Edits to a minibinder against TsaB

The target is TsaB from Actinomycetota, the type 1 dimerization subunit of the tRNA (adenosine(37)-N6)-threonylcarbamoyltransferase complex.

Target sequence: MLILAFDTATERATSAIVSDGEVLGERVSRASTVLEDVDALLRQAGAHAGDLDALAVGTGPGSFTGTRIGLAAARGLALALGVPVAGVSTLDALAAGAPGALPVIDARRREIFVPGPRVLAPADLLLEPATVCVGDGAVLYREVLESAGAEVPPDEDERHVPRARFHAQLARSFGDAGLVEPIYVRMPDAERAAR

Starting binder, the first reference: GFEELKKELDELAEELKDDEDADETLQLLKKMIKWFKENVLSWDDISEEQAKTIKKILELLESIVEKIEKEQEEAKKQ

Predicted complex (target, then binder):
Amino acid sequence: MLILAFDTATERATSAIVSDGEVLGERVSRASTVLEDVDALLRQAGAHAGDLDALAVGTGPGSFTGTRIGLAAARGLALALGVPVAGVSTLDALAAGAPGALPVIDARRREIFVPGPRVLAPADLLLEPATVCVGDGAVLYREVLESAGAEVPPDEDERHVPRARFHAQLARSFGDAGLVEPIYVRMPDAERAAR
Amino acid sequence: GFEELKKELDELAEELKDDEDADETLQLLKKMIKWFKENVLSWDDISEEQAKTIKKILELLESIVEKIEKEQEEAKKQ
Repeated sequence: MLILAFDTATERATSAIVSDGEVLGERVSRASTVLEDVDALLRQAGAHAGDLDALAVGTGPGSFTGTRIGLAAARGLALALGVPVAGVSTLDALAAGAPGALPVIDARRREIFVPGPRVLAPADLLLEPATVCVGDGAVLYREVLESAGAEVPPDEDERHVPRARFHAQLARSFGDAGLVEPIYVRMPDAERAAR
Repeated sequence: GFEELKKELDELAEELKDDEDADETLQLLKKMIKWFKENVLSWDDISEEQAKTIKKILELLESIVEKIEKEQEEAKKQ
């Protein structure tokens, strides 16, 4: 089973081609170049787009525009190729790349996304001592999180990237691409204003 | 389906009018068009139904790109 996986929910876009659980290739770049990455991955695998059996796509939470354009690409590819799609949480992919760590994604407006999924200010996150935090939200709010007792790997650590091999690994329910939707997380304005 | 893709792309185009990342998203849409033409439409074993579906998707993508580019051009004239 040949799976193409990609995620554009965070600034570091990722893509991978996986055959029966074996990673044939993986790339990390930008959303604007993700399809060039897919071309390179197909050539590296000696495969054609028509050889793909399924897609796995990151659903966020993350960049609103980035998640939606990645999902649109997945829907278009699935329709064109006649293949099913599985949506995979971007938080779940981060967690799979760093077992035991807390995934933290930048939600803008000085907020973060964490498992639940939930959105909150970094200072409001309750942490057990020595919790390892990964993701672009952990990098961005390193000072706040480390002051609360967290451990944040160096900025260049690959655990901060939702690597697409994990989207392929986690994908379970392949189905109609029209049924895959972005994960939207909202914080009520009244709750935010009270801070 | 196709109607859900169209709805999503129309909404994305509307949001890009005010988005600082509009050029990056427009480039991705153009690369999708190129990708389908080079990697899927040229596929030797493509069925008539698949080719028809791909052509509809290409028409949709080209329409969305044209809409975005027209709106950007009009904004520059102001």

Every structure here is computed, and every statement about binding is inferred from those models rather than measured.

1. How does Glu24Gln + Lys31Gly compare with the starting binder? Result: This mutant is a far better predicted binder and becomes the reference. The binder's second helix gives up salt bridges to target Arg30 and Glu36, and binder Gln27 replaces Lys31 in hydrogen bonding to target Ser32. Removing the long lysine may let the helix sit more comfortably, but neither edit can be credited alone.

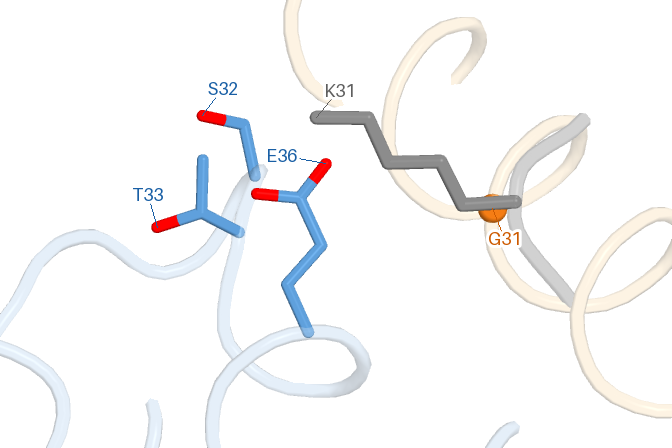
Lys31Gly, with the old side chain in gray, the new residue in orange and target Ser32, Thr33 and Glu36 in blue. Here and below, any dashes link polar atoms that lie close in one sampled model; the description keeps to bonds found in a majority of the models.

2. What does Gly1Trp do at the binder's N-terminus? Result: It gives a far poorer predicted binder. Gly1 only grazes target Leu79 and Asp176, and there may be no room for an indole ring. The mutant cannot be placed reliably on the target, so the cause is uncertain.

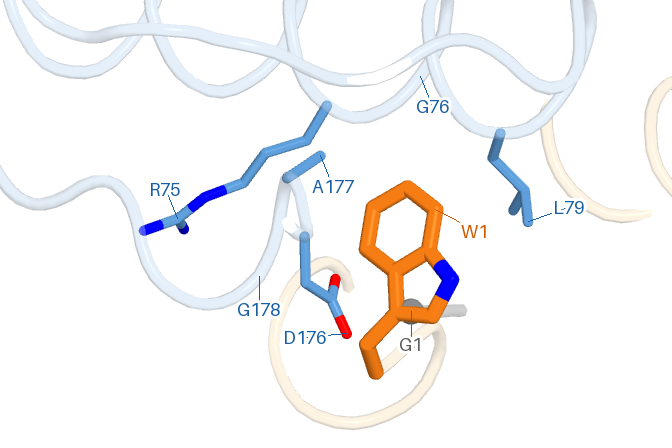
Gly1Trp, shown with target Arg75, Leu79 and Asp176.

3. How does Leu12Phe + Met32Leu fare? Result: The pair makes a much poorer predicted binder. In the binder's first helix, Phe12 keeps leucine's contacts with target Arg68 and Ile69 and adds Thr65. In the second, Leu32 meets target Leu35 and Ala73 just as methionine does. Binder Gln27 loses its hydrogen bond to target Ser32, which may contribute.

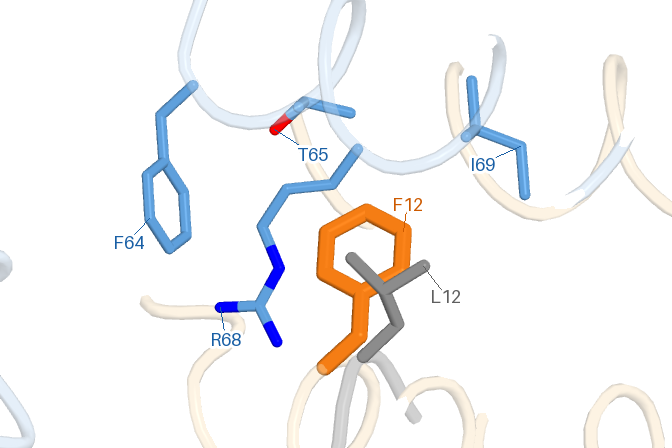
Leu12Phe, shown with target Phe64, Thr65, Arg68 and Ile69.

4. What about Leu12Phe alone? Result: This is a poorer predicted binder than the reference. The ring again reaches target Thr65, while contacts shift elsewhere and binder Thr53 leaves target Leu79. The setback is smaller than in mutant 3, suggesting that Met32Leu adds a cost of its own there.

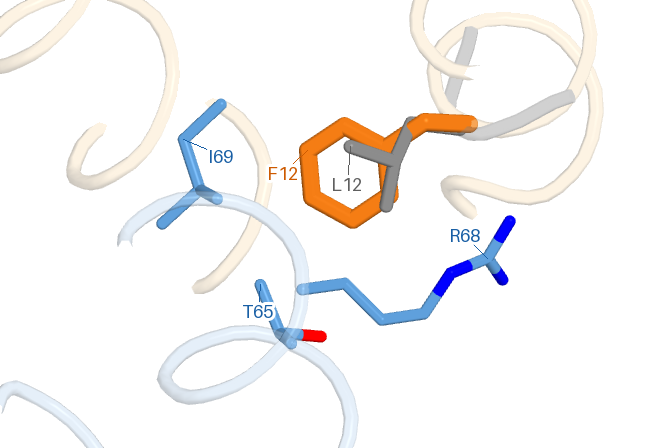
Leu12Phe beside target Thr65, Arg68 and Ile69.

5. What follows from Asn39Val in the second helix? Result: A better predicted binder emerges and is carried forward as the reference. Asparagine only brushes target Asp39, whereas valine rests against target Ala49. Binder Leu29 and Trp43 also gain contacts with target Ile69 and Leu81, respectively. A small nonpolar group probably suits this spot better than an amide without a firm partner.

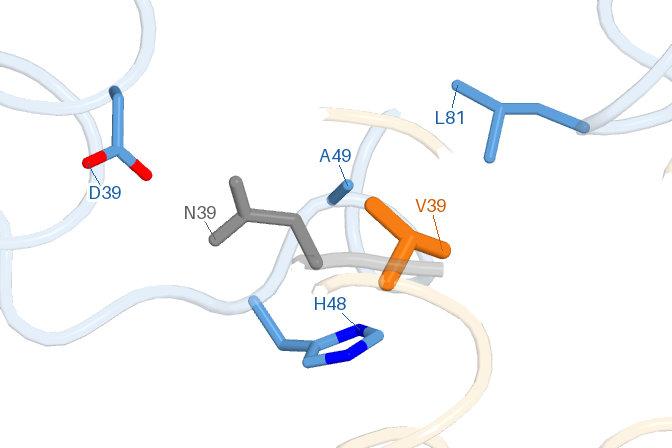
Asn39Val with target Asp39, His48, Ala49 and Leu81.

6. How does the design respond to Met32Gly? Result: It is about as good a predicted binder as the reference, which keeps Met32. Methionine's packing against target Leu35 and Ala73 mostly disappears, but binder Leu28 now meets target Leu35, which may compensate.

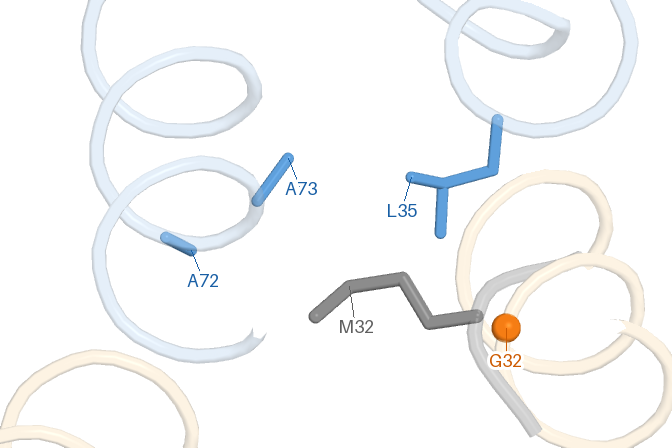
Met32Gly with target Leu35, Ala72 and Ala73.

7. What is the effect of Gln24Glu + Trp43Asn? Result: The mutant is a poorer predicted binder. Binder position 24 makes little contact in either form. Trp43, in the loop after the second helix, lies against target His48, Gly50 and Leu81, while asparagine scarcely reaches the first two. Losing the ring is the likelier cause, though the edits are not separated.

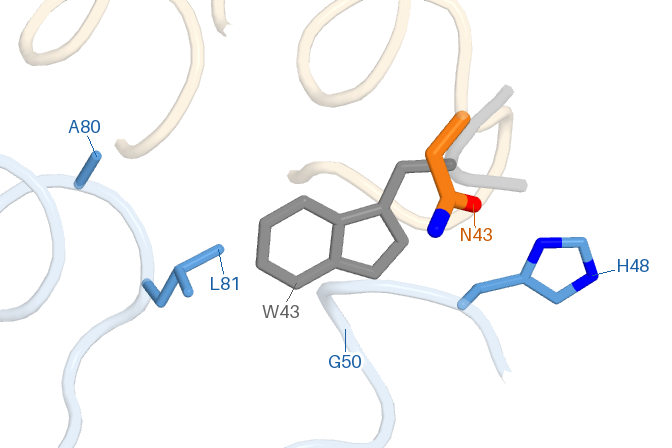
Trp43Asn with target His48, Gly50, Ala80 and Leu81.

8. How does Phe2His + Glu4Ser fare in the first helix? Result: Together they yield a far poorer predicted binder. In the reference, Phe2 leans on target Leu79 and Glu4 skims target Arg75. Lost nonpolar packing could matter, but the mutant has no dependable modelled position from which to judge either edit.

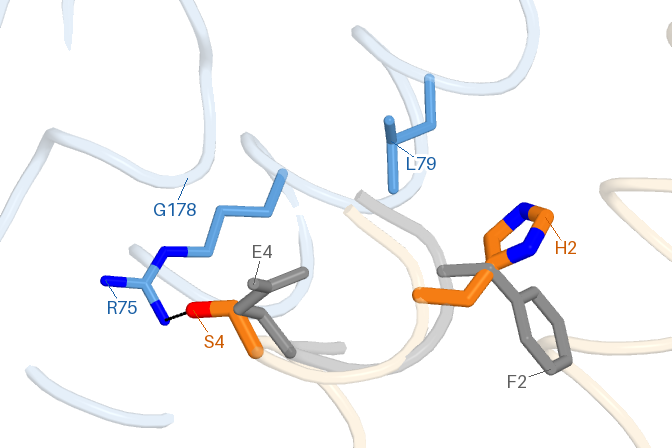
Phe2His + Glu4Ser with target Arg75, Leu79 and Gly178.

9. What happens with Leu5Thr + Ile57Leu, in the first and third helices? Result: The design becomes a much poorer predicted binder. Leu5 covers target Ala72 and Gly76, whereas the shorter, polar threonine only grazes target Leu79. Binder position 57 trades target Leu79 and Ala80 for Gly76. Either edit could loosen the fit against this largely nonpolar helix face.

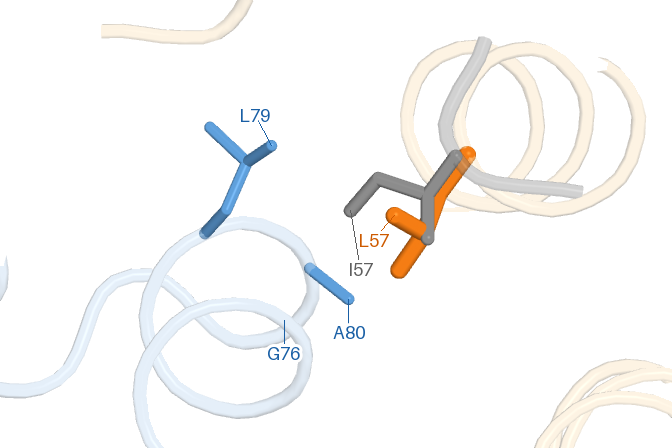
Ile57Leu with target Gly76, Leu79 and Ala80.

10. What does Phe36Thr do in the second helix? Result: This single edit makes a far poorer predicted binder. Phenylalanine lies across target Gly76, Leu77 and Ala80, while threonine holds no lasting contact. Glycine and alanine leave room on a helix surface, which a large ring probably fills and threonine cannot.

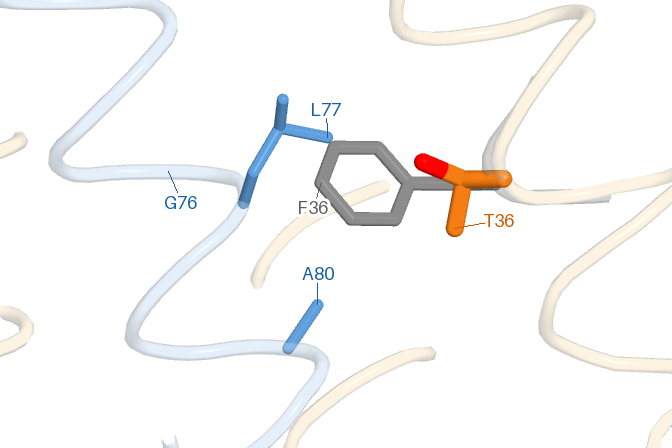
Phe36Thr with target Gly76, Leu77 and Ala80.

11. How does Glu15Trp in the first helix compare? Result: As a predicted binder it is roughly level with the reference, and the edit is not kept. A salt bridge to target Arg68 gives way to packing against target Phe64, while binder Phe2, Leu9 and Leu12 lose contacts. The gains and losses appear to cancel.

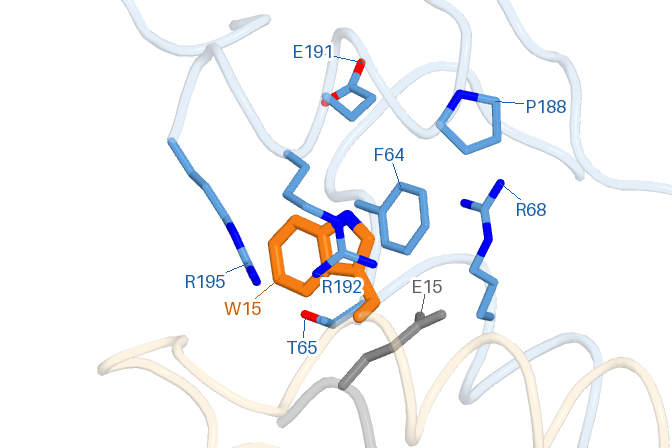
Glu15Trp with target residues including Phe64, Thr65, Arg68 and Pro188.

12. What comes of Met32Phe? Result: It produces a much poorer predicted binder. The ring retains target Leu35 and Ala73 and adds Ala72, so the contacts alone do not explain the drop. Since glycine is tolerated and leucine seems costly, this site may accept a flexible side chain, or none, more readily than branched or rigid bulk.

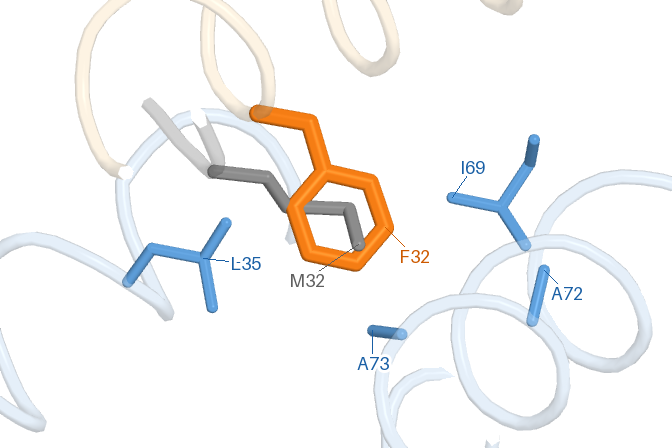
Met32Phe with target Leu35, Ile69, Ala72 and Ala73.

13. How does Leu12Phe fare on the reference carrying Val39? Result: Here it gives a better predicted binder, which becomes the reference. Leu12 meets only target Ile69, whereas the ring spans target Phe64, Thr65, Arg68 and Ile69. The aromatic contact with Phe64, absent in mutants 3 and 4, may explain the gain. Only Asn39Val separates this sequence from mutant 4, suggesting that a distant edit can change how the ring seats.

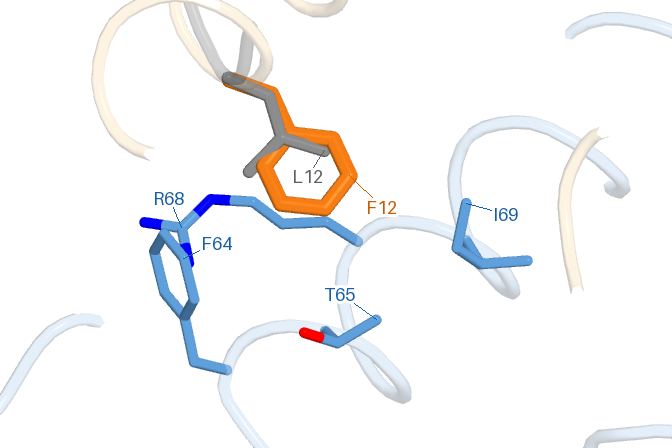
Leu12Phe with target Phe64, Thr65, Arg68 and Ile69, the old binder overlaid on the new pose.

14. What is the effect of Trp43Lys? Result: The mutant is a far poorer predicted binder. Binder Trp43 now hydrogen bonds to target Asp39 and nestles against target Leu42, Ala49 and Leu77. Lysine meets only target His48. As with asparagine in mutant 7, it seems unable to replace the indole's broad surface.

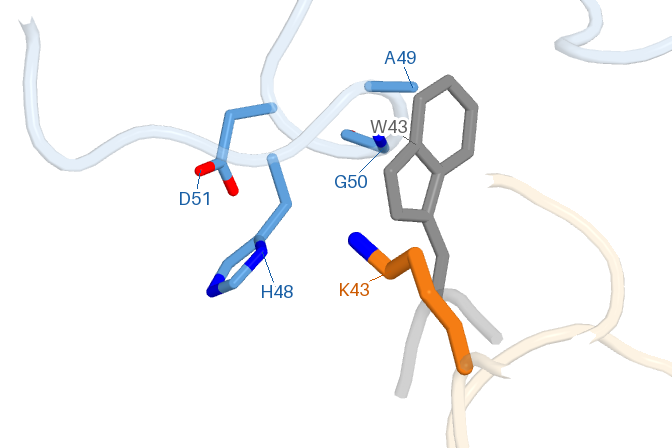
Trp43Lys with target His48, Ala49, Gly50 and Asp51, the old binder overlaid on the new pose.

15. What does Asp21Met do early in the second helix? Result: A much poorer predicted binder results. Aspartate forms a salt bridge with target Arg108, while methionine settles against target Thr65, a contact that binder Gln24 loses. The new packing apparently cannot repay the loss of the charge pair.

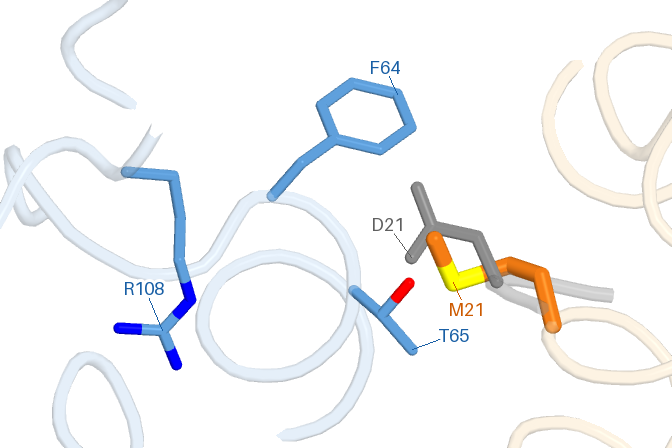
Asp21Met with target Phe64, Thr65 and Arg108.

16. How does Leu28Ala + Val39Lys fare in the second helix? Result: It is a poorer predicted binder. Leu28 reaches target Ala31, Ser32 and Ile69, of which alanine keeps only Ile69. Lysine, like valine, lies against target Asp39, with no salt bridge despite its charge. The reduced packing is a plausible cause, but either edit may contribute.

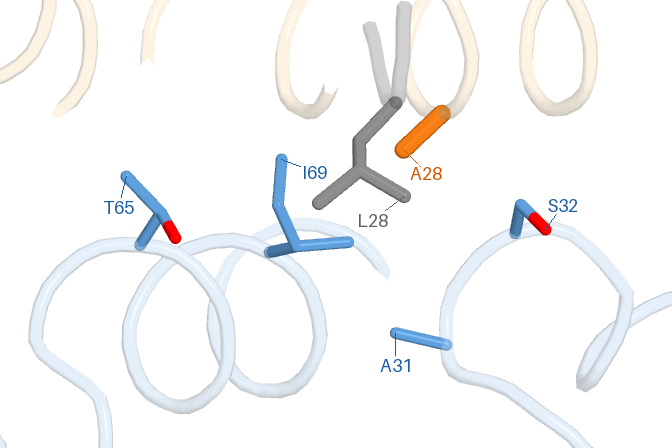
Leu28Ala with target Ala31, Ser32, Thr65 and Ile69.

The best design overall is mutant 13, which carries Leu12Phe + Glu24Gln + Lys31Gly + Asn39Val. It is a far better predicted binder than the start, and its interface is modelled with confidence.

Final sequence: GFEELKKELDEFAEELKDDEDADQTLQLLKGMIKWFKEVVLSWDDISEEQAKTIKKILELLESIVEKIEKEQEEAKKQ

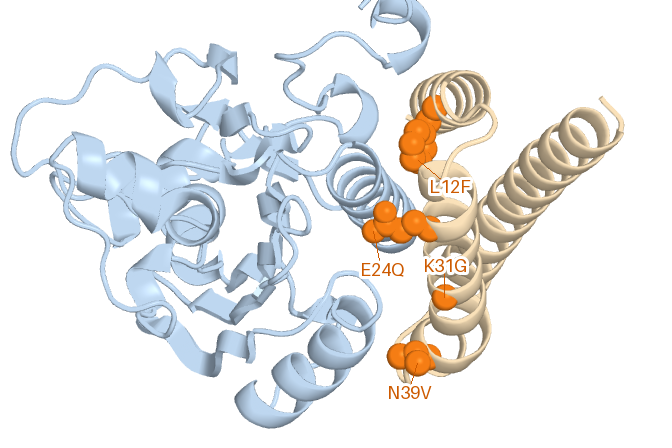
The whole final complex, with the target in pale blue, the binder in pale orange and side chains that differ from the start as orange spheres.

The predictions favor a binder that covers the target helix from Phe64 to Leu81 with nonpolar side chains. Binder Phe36 and Trp43 have the clearest support as large aromatic anchors, and Phe12 helps once the small, nonpolar Val39 is present. Binder Leu5, Leu28 and Ile57 also pack at the interface, though their edits come only in pairs, and Trp35 is well engaged but untested. Toward the edges of the interface, the models favor a binder with acidic Asp21 facing target Arg108, along with its own Gly1 and the combination of Gln24 and Gly31.

In the binder, the predictions argue against small or polar replacements for Phe36 and Trp43, a bulky ring at position 1, rigid or possibly branched bulk at position 32, and loss of the charge at position 21. Extra contacts alone do not ensure a better predicted binder, and the value of an edit can depend on the edits already in place.